Designing a minibinder for a DUF6455 family protein

A single phenylalanine is the only aromatic residue in an otherwise aliphatic, polar and charged site on the target, a DUF6455 family protein from Tateyamaria sp. The site is mostly helical, and the binder has 68 residues. All structures here are computed, and every verdict on binding comes from a prediction rather than a measurement.

Target sequence: MTTNRLKLFAGIVDQMAHTRGVDLEQAALRGDISTDDISDLVLRCAECTQTQTCQNWLVDQVGTVSDTPRYCRNAHAFRALALASARDT

Starting binder: NNHLSMAELLRRIFSDLESYIKAGDADSAIRLFREYPFLGRPFRVIVFILGSDTEASKKVLKEIDEAQ

In silico complex, binder last:
Amino acid sequence: MTTNRLKLFAGIVDQMAHTRGVDLEQAALRGDISTDDISDLVLRCAECTQTQTCQNWLVDQVGTVSDTPRYCRNAHAFRALALASARDT
Amino acid sequence: NNHLSMAELLRRIFSDLESYIKAGDADSAIRLFREYPFLGRPFRVIVFILGSDTEASKKVLKEIDEAQ
């Protein structure tokens, strides 16, 4: 039960990072994220009440997009990471 | 449904991982990954932050990459 929830939300965080064009390892190399930041991404996702809608949205995306869905608890975090990444490329 | 323990479990997993990497205990870190392989990229990123240049972290990263 608890491990199934961790699997679900860690997977969504990974997929959302990809869809937003955020390379989490590269962000870590730059010092843009900490271990607490990684935990917070997963835990904020676990607070979301739109999980199925989010998964359906993710399946439909081709390439990268400029924003998460409006309801995403990690919208601000991914925006900040995407901006930091754009400055370094 | 045990919502109350998920945040505690995640924090414990990553705290244990941190301890193992800092101690150079790659075998324990690998066992931890094998117990929770579905943490995937989040787990890998934490290993990378904690000690990408250490022999222990390199071994763990190799195991994660081979599992994926």

Each variant is compared with the parent sequence, meaning the best design so far. Residues belong to the binder unless marked as the target's.

Q: What do P42R, R44E and F48W do together? In helix 3, P42 touches target A10, R44 forms a salt bridge with target E25, and F48 rests on target L29.

A: Predicted binding is greatly reduced, and no reliable pose emerges. Facing target E25 with another acid may be repulsive, though the two bulkier substitutions could also be responsible.

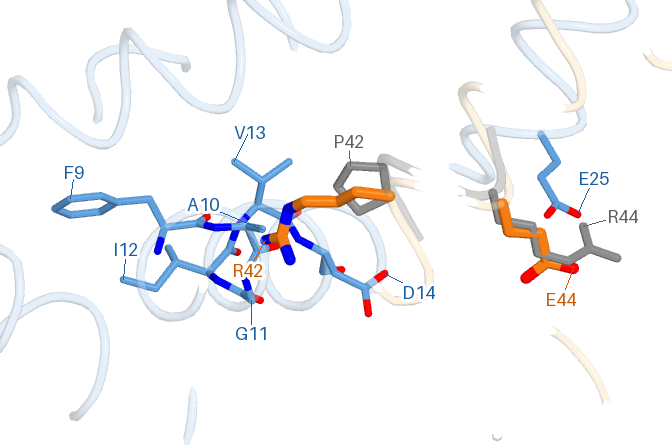
P42R and R44E overlaid on the parent's pose near target A10, D14 and E25, with old side chains gray, new ones orange and target residues blue. These views use one predicted model apiece and draw its polar contacts as dashes; the text goes by what most predictions agree on, which may be fewer bonds.

Q: How about N1S, L10F and F48W? N1 has no lasting contact, L10 in helix 1 nestles among target L6, S39, V42 and L43, and F48 meets target L29.

A: The variant comes out far behind in the prediction and cannot be placed with confidence. The larger rings may crowd the interface, but their effects are not separated.

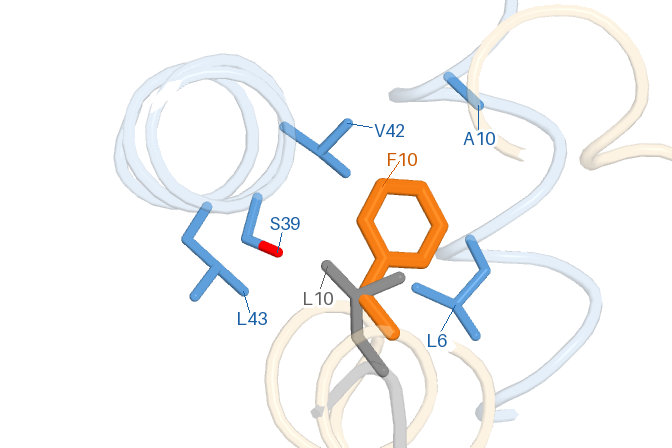
L10F overlaid on the parent's pose among target L6, S39, V42 and L43.

Q: What follows from S5T, R11L and I46V? S5 grazes target T2, R11 grazes target L43, and I46 lies against target T35 and I38.

A: Predicted binding drops sharply, leaving the pose uncertain. Losing the arginine's charge or shortening the isoleucine could each contribute.

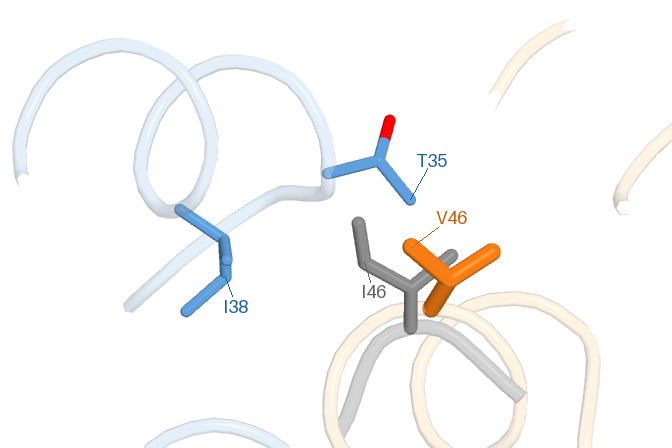
I46V overlaid on the parent's pose beside target T35 and I38.

Q: What does A7P do alone? A7, near the start of helix 1, touches target L43.

A: Predicted binding is greatly improved, and this becomes the parent sequence. P7 still touches target L43, while I46 loses target I38 and L50 loses target T35, so the contacts do not explain the gain. Proline often suits a helix's first turn and may stiffen this one in a useful shape.

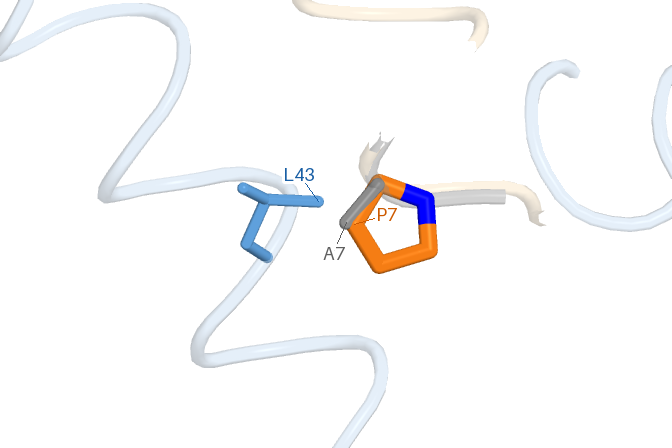
A7P beside target L43.

Q: What about M6L, L9E and I49L? M6 reaches target T2, R5, L6, F9 and A46, L9 touches target T2 and L6, and I49 covers target A28, I33, S34 and T35.

A: This variant falls far behind in the prediction, with no dependable pose. It reshapes hydrophobic contacts in both helices and puts a charge beside target L6, any of which might hurt.

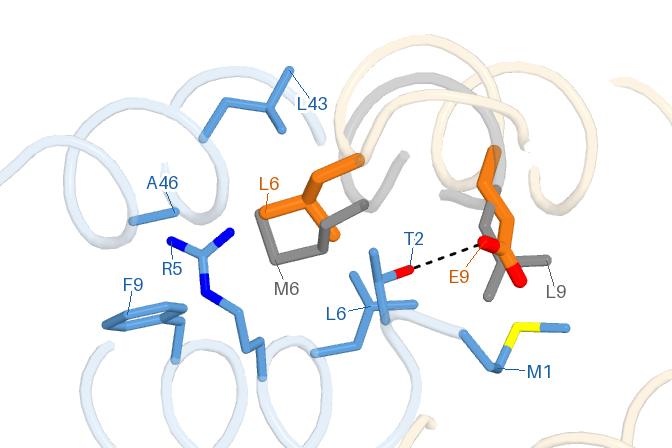
M6L and L9E near target T2, R5, L6 and F9.

Q: How do M6E, P7A and F33H fare? M6 extends to target F9 and A46, P7 touches target L43, and F33 in helix 2 makes no regular target contact.

A: Predicted binding is much reduced. E6 forms a salt bridge with target R5 but misses target F9 and A46; A7 keeps target L43, and H33 stays off the interface. The salt bridge apparently cannot offset the other changes, which include undoing the helpful proline.

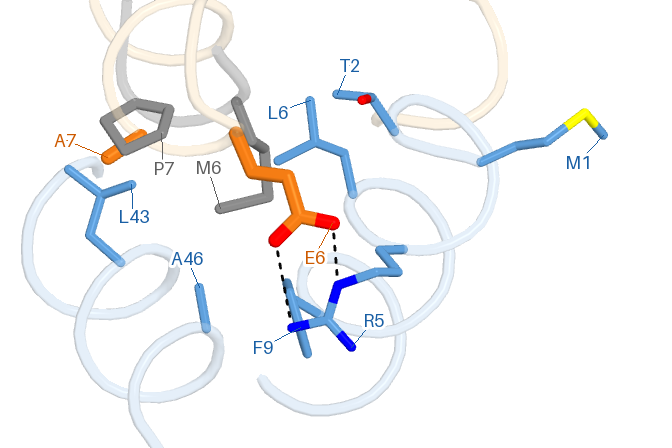
M6E and P7A near target R5, F9, L43 and A46.

Q: What comes of L4I, V45T and F48V? L4, in the opening loop, skims target T2. V45 contacts target L24, E25 and I38, and F48 contacts target E25 and L29.

A: The variant comes out far ahead in the prediction and is the new parent sequence. The backbone of I4 hydrogen-bonds to target T2, T45 keeps the valine's partners, and V48 adds target A28. I46 and L50 recover their lost contacts, and R41 now leans on target E25. A smaller residue at 48 may let helix 3 settle closer, though the credit belongs to the set.

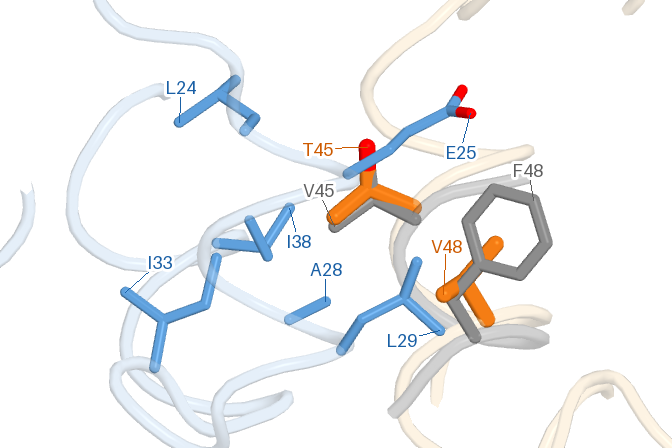
V45T and F48V against target L24, E25, A28, L29 and I38.

Q: And P42A, L50V and S52P? P42 now only brushes target A10, D14 and I38, L50 rests on target T35, and the loop residue S52 brushes target L29.

A: Predicted binding is improved, so all three enter the parent sequence. The new residues touch little or nothing, but F14 and E18 now meet target T35, E18 with a hydrogen bond. R41 loses its salt bridge to target D14, and both R41 and T45 leave target E25. The gain may reflect a small shift that brings helix 1 toward target T35.

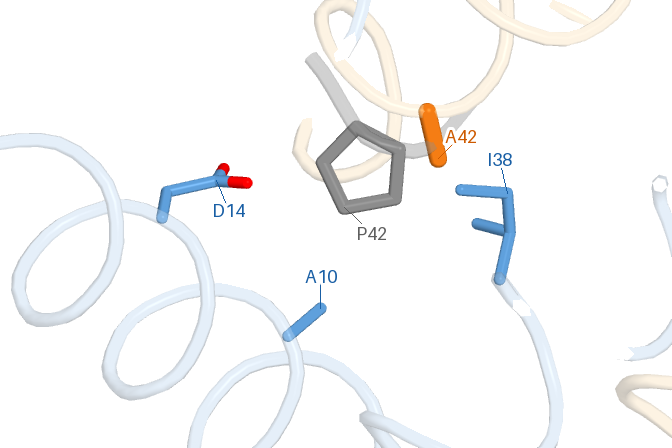
P42A near target A10, D14 and I38.

Q: What is the effect of I4F, P7A and A42L? I4 and A42 make glancing contact with target T2 and I38 respectively, and P7 sits on target L43.

A: The variant comes out behind in the prediction. F4 and A7 keep the old contacts, L42 reaches target A10, V13 and I38, and R41 regains its salt bridge, but E18 lets go of target T35. Losing the proline is a plausible cause, and the leucine may also shift the binder.

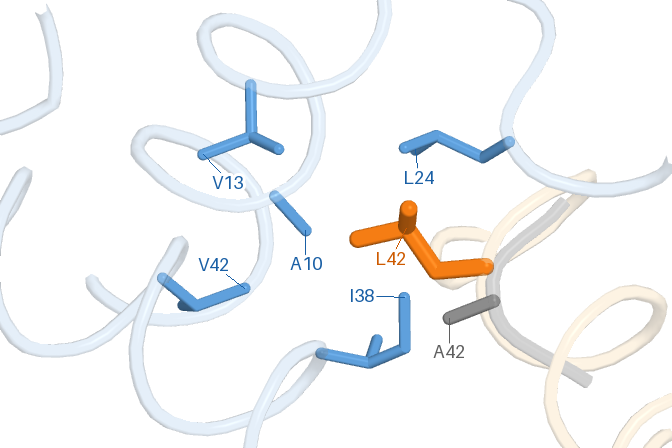
A42L near target A10, V13 and I38.

Q: What does M6I do by itself? M6 lies among target T2, R5, L6, F9 and A46.

A: Predicted binding is heavily reduced, and the pose becomes uncertain. Isoleucine is also hydrophobic, but shorter and branched near the backbone. The position probably needs methionine's flexible, nonpolar reach, which leucine and glutamate would not supply either.

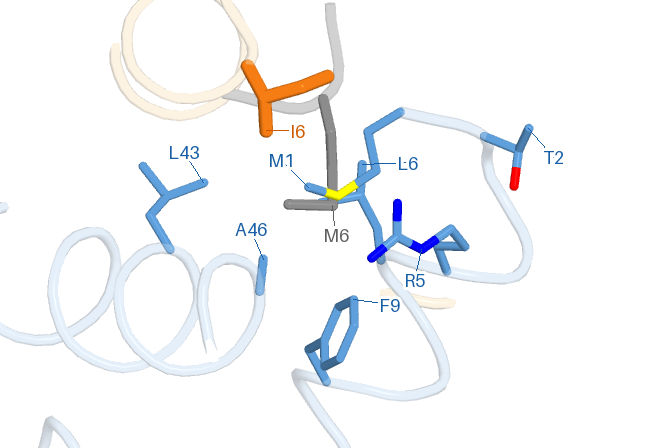
M6I among target T2, R5, L6, F9 and A46.

Q: How about R11L, F38Q and R44Q? R11 now forms salt bridges with target D36 and D40 and a hydrogen bond to target S39. F38, in a loop, covers target T3, L6 and K7, and R44 pairs with target E25.

A: The prediction puts this variant far behind, without a trustworthy pose. It removes positive charges facing target acids along with an aromatic contact, so several causes are plausible.

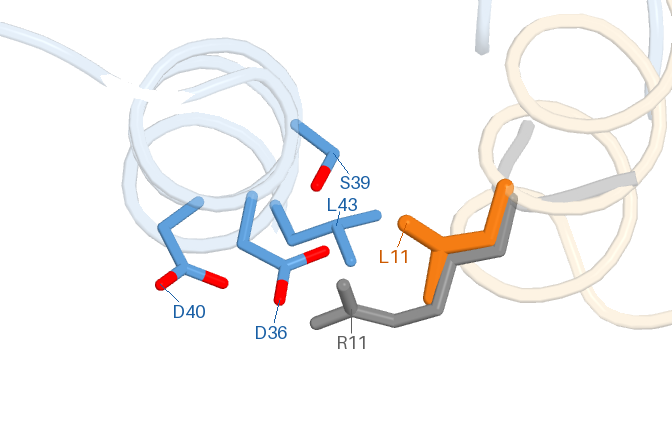
R11L overlaid on the parent's pose near target D36, S39 and D40.

Q: What happens with Y36D? Y36 sits in a loop, in slight contact with target T3.

A: Predicted binding falls steeply, and the model finds no convincing placement. So slight a contact does not explain this; the tyrosine may support the loop that carries F38.

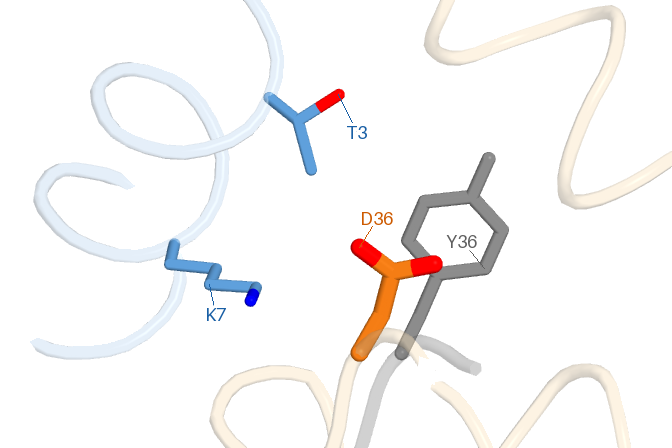
Y36D near target T3 and K7.

Q: What of P7W, L10S and P52H? P7 meets target L43, L10 fits between target L6, S39, V42 and L43, and P52 grazes target L29.

A: The variant lands far behind in the prediction, its pose unresolved. Serine would leave a hydrophobic space unfilled, and tryptophan replaces the favorable proline, but neither is tested alone.

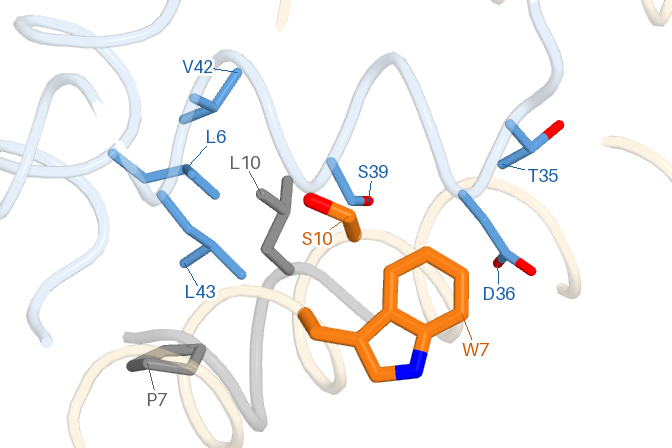
P7W and L10S near target L6, S39, V42 and L43.

Q: How do L10H, R41M and V48R compare? L10 occupies the space by target L6 and L43, R41 lies against target D14, and V48 touches target E25, A28 and L29.

A: Predicted binding is reduced. H10 hydrogen-bonds to target S39 but loses target L43, M41 turns to target L24, E25 and I38, and R48 forms a salt bridge with target E25. M6 loses target F9, and F14 loses target T35 and I38. The new interactions seem not to repay the disturbed packing of helix 1.

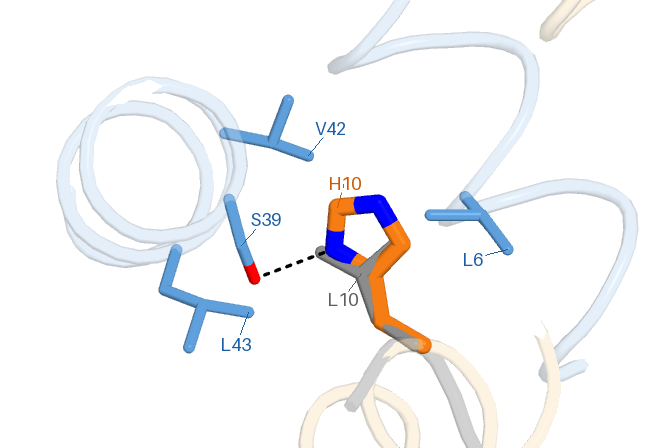
L10H among target L6, S39, V42 and L43.

Q: What do I13L, E18K and F38L bring? I13 skims target L6, E18 hydrogen-bonds to target T35, and F38 covers target T3, L6 and K7.

A: They bring a large loss in predicted binding and no settled pose. Lysine could break the hydrogen bond and leucine offers less surface than the ring, but the cause remains open.

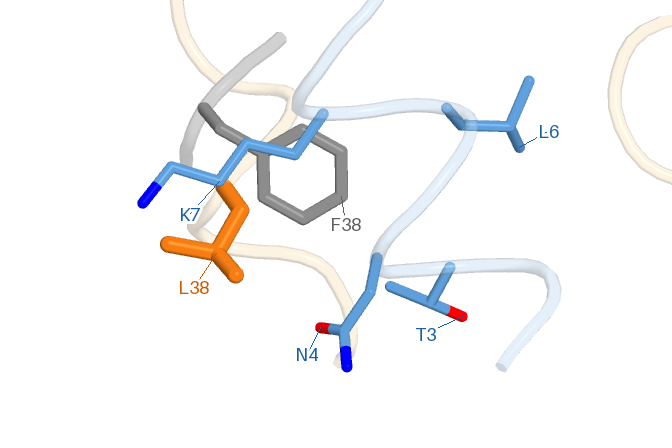
F38L beside target T3, L6 and K7.

Q: What about L10M alone? L10 contacts target L6, S39, V42 and L43.

A: It comes out far behind in the prediction. M10 keeps the same partners, and Y36 gains target T3, but M6 loses target F9. Leucine's particular shape may seat helix 1 so that M6 can reach that ring, an inference consistent with the other substitutions tried here.

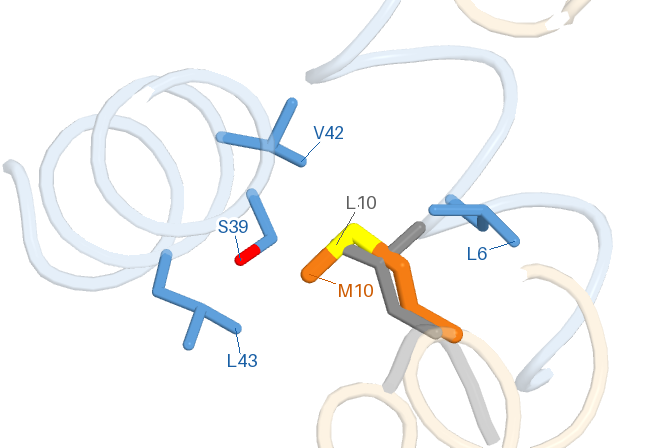
L10M among target L6, S39, V42 and L43.

Q: What does R11S do? R11 pairs with target D36 and D40 and hydrogen-bonds to target S39.

A: Predicted binding is greatly reduced, with no credible pose. Serine lacks both the length and the charge to bridge these acids. Leucine is also uncharged, so this may account for part of the losses with R11L.

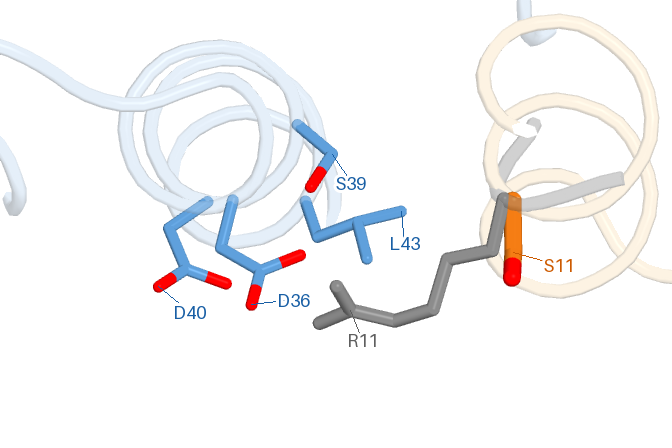
R11S overlaid on the parent's pose near target D36, S39 and D40.

Q: What does I4F do on its own? I4 only brushes target T2.

A: Predicted binding is essentially unchanged, and the parent sequence keeps I4. F4 makes the same faint contact, so this side chain probably matters little. That points to P7A or A42L in the earlier variant containing I4F.

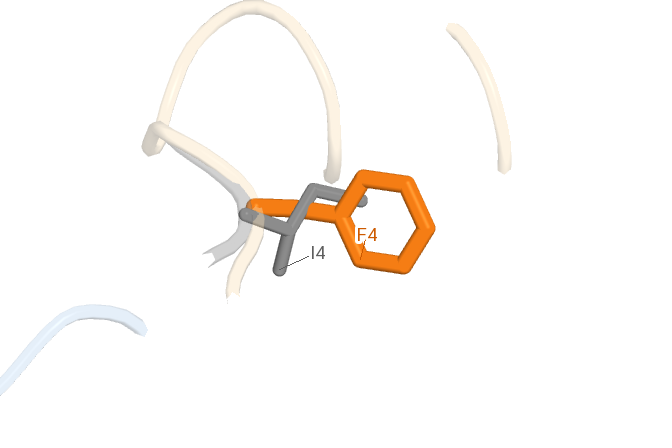
I4F, with no target residue close enough to be drawn.

Q: How does L39Y fare? L39, in the loop beside F38, lightly touches target L6 and A10.

A: The variant trails far behind in the prediction and has no well-defined pose. The light contacts do not explain this, though tyrosine may be too bulky for the space between loop and target.

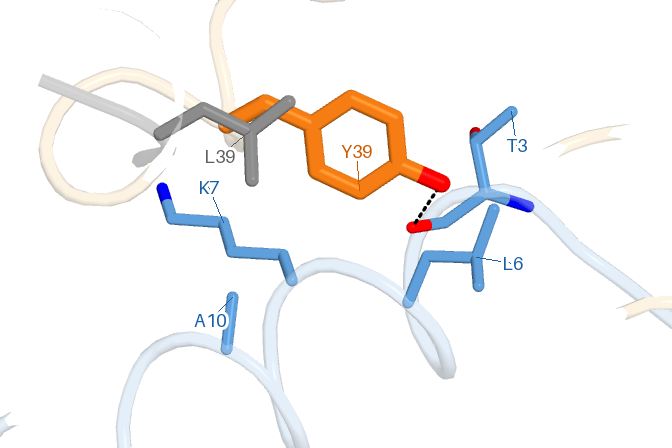
L39Y near target L6 and A10.

The best design overall carries L4I, A7P, P42A, V45T, F48V, L50V and S52P. Its predicted binding is greatly improved over the start, and its modelled interface is confident.

Final binder: NNHISMPELLRRIFSDLESYIKAGDADSAIRLFREYPFLGRAFRTIVVIVGPDTEASKKVLKEIDEAQ

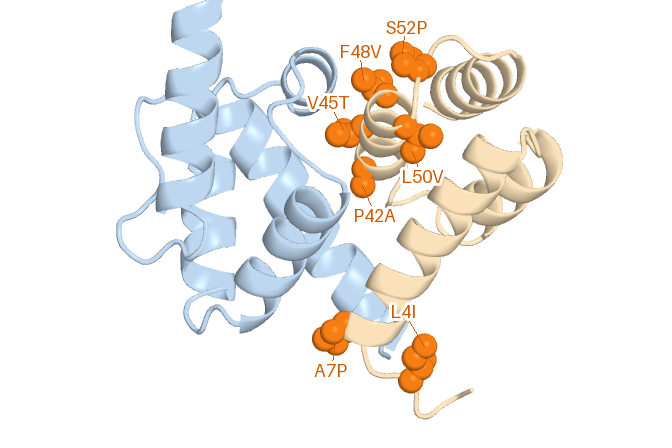
The final complex, with the target pale blue, the binder pale orange and side chains that differ from the start as orange spheres.

For this target, the predictions favor a closely fitted helix 1: methionine at 6 reaching target F9, proline at 7 against target L43, leucine at 10 between target L6 and V42, and arginine at 11 spanning target D36 and D40. Single substitutions support each of these. F14 and E18 add contacts around target T35, though neither is tested alone. In the loop, the predictions favor keeping Y36 and L39 and, less certainly, the F38 ring over target L6.

Along helix 3, the favored design has R44 facing target E25, a small residue at 42, and compact, branched side chains at 45, 46, 48 and 49 across target L24, A28, L29, T35 and I38. This evidence comes from combined substitutions. Position 4 accepts either isoleucine or phenylalanine.

The predictions argue against even conservative swaps at 6 and 10, removing the charge at 11, giving up hydrophobic packing for a new polar contact, and assuming that a loop residue with little target contact is free to change.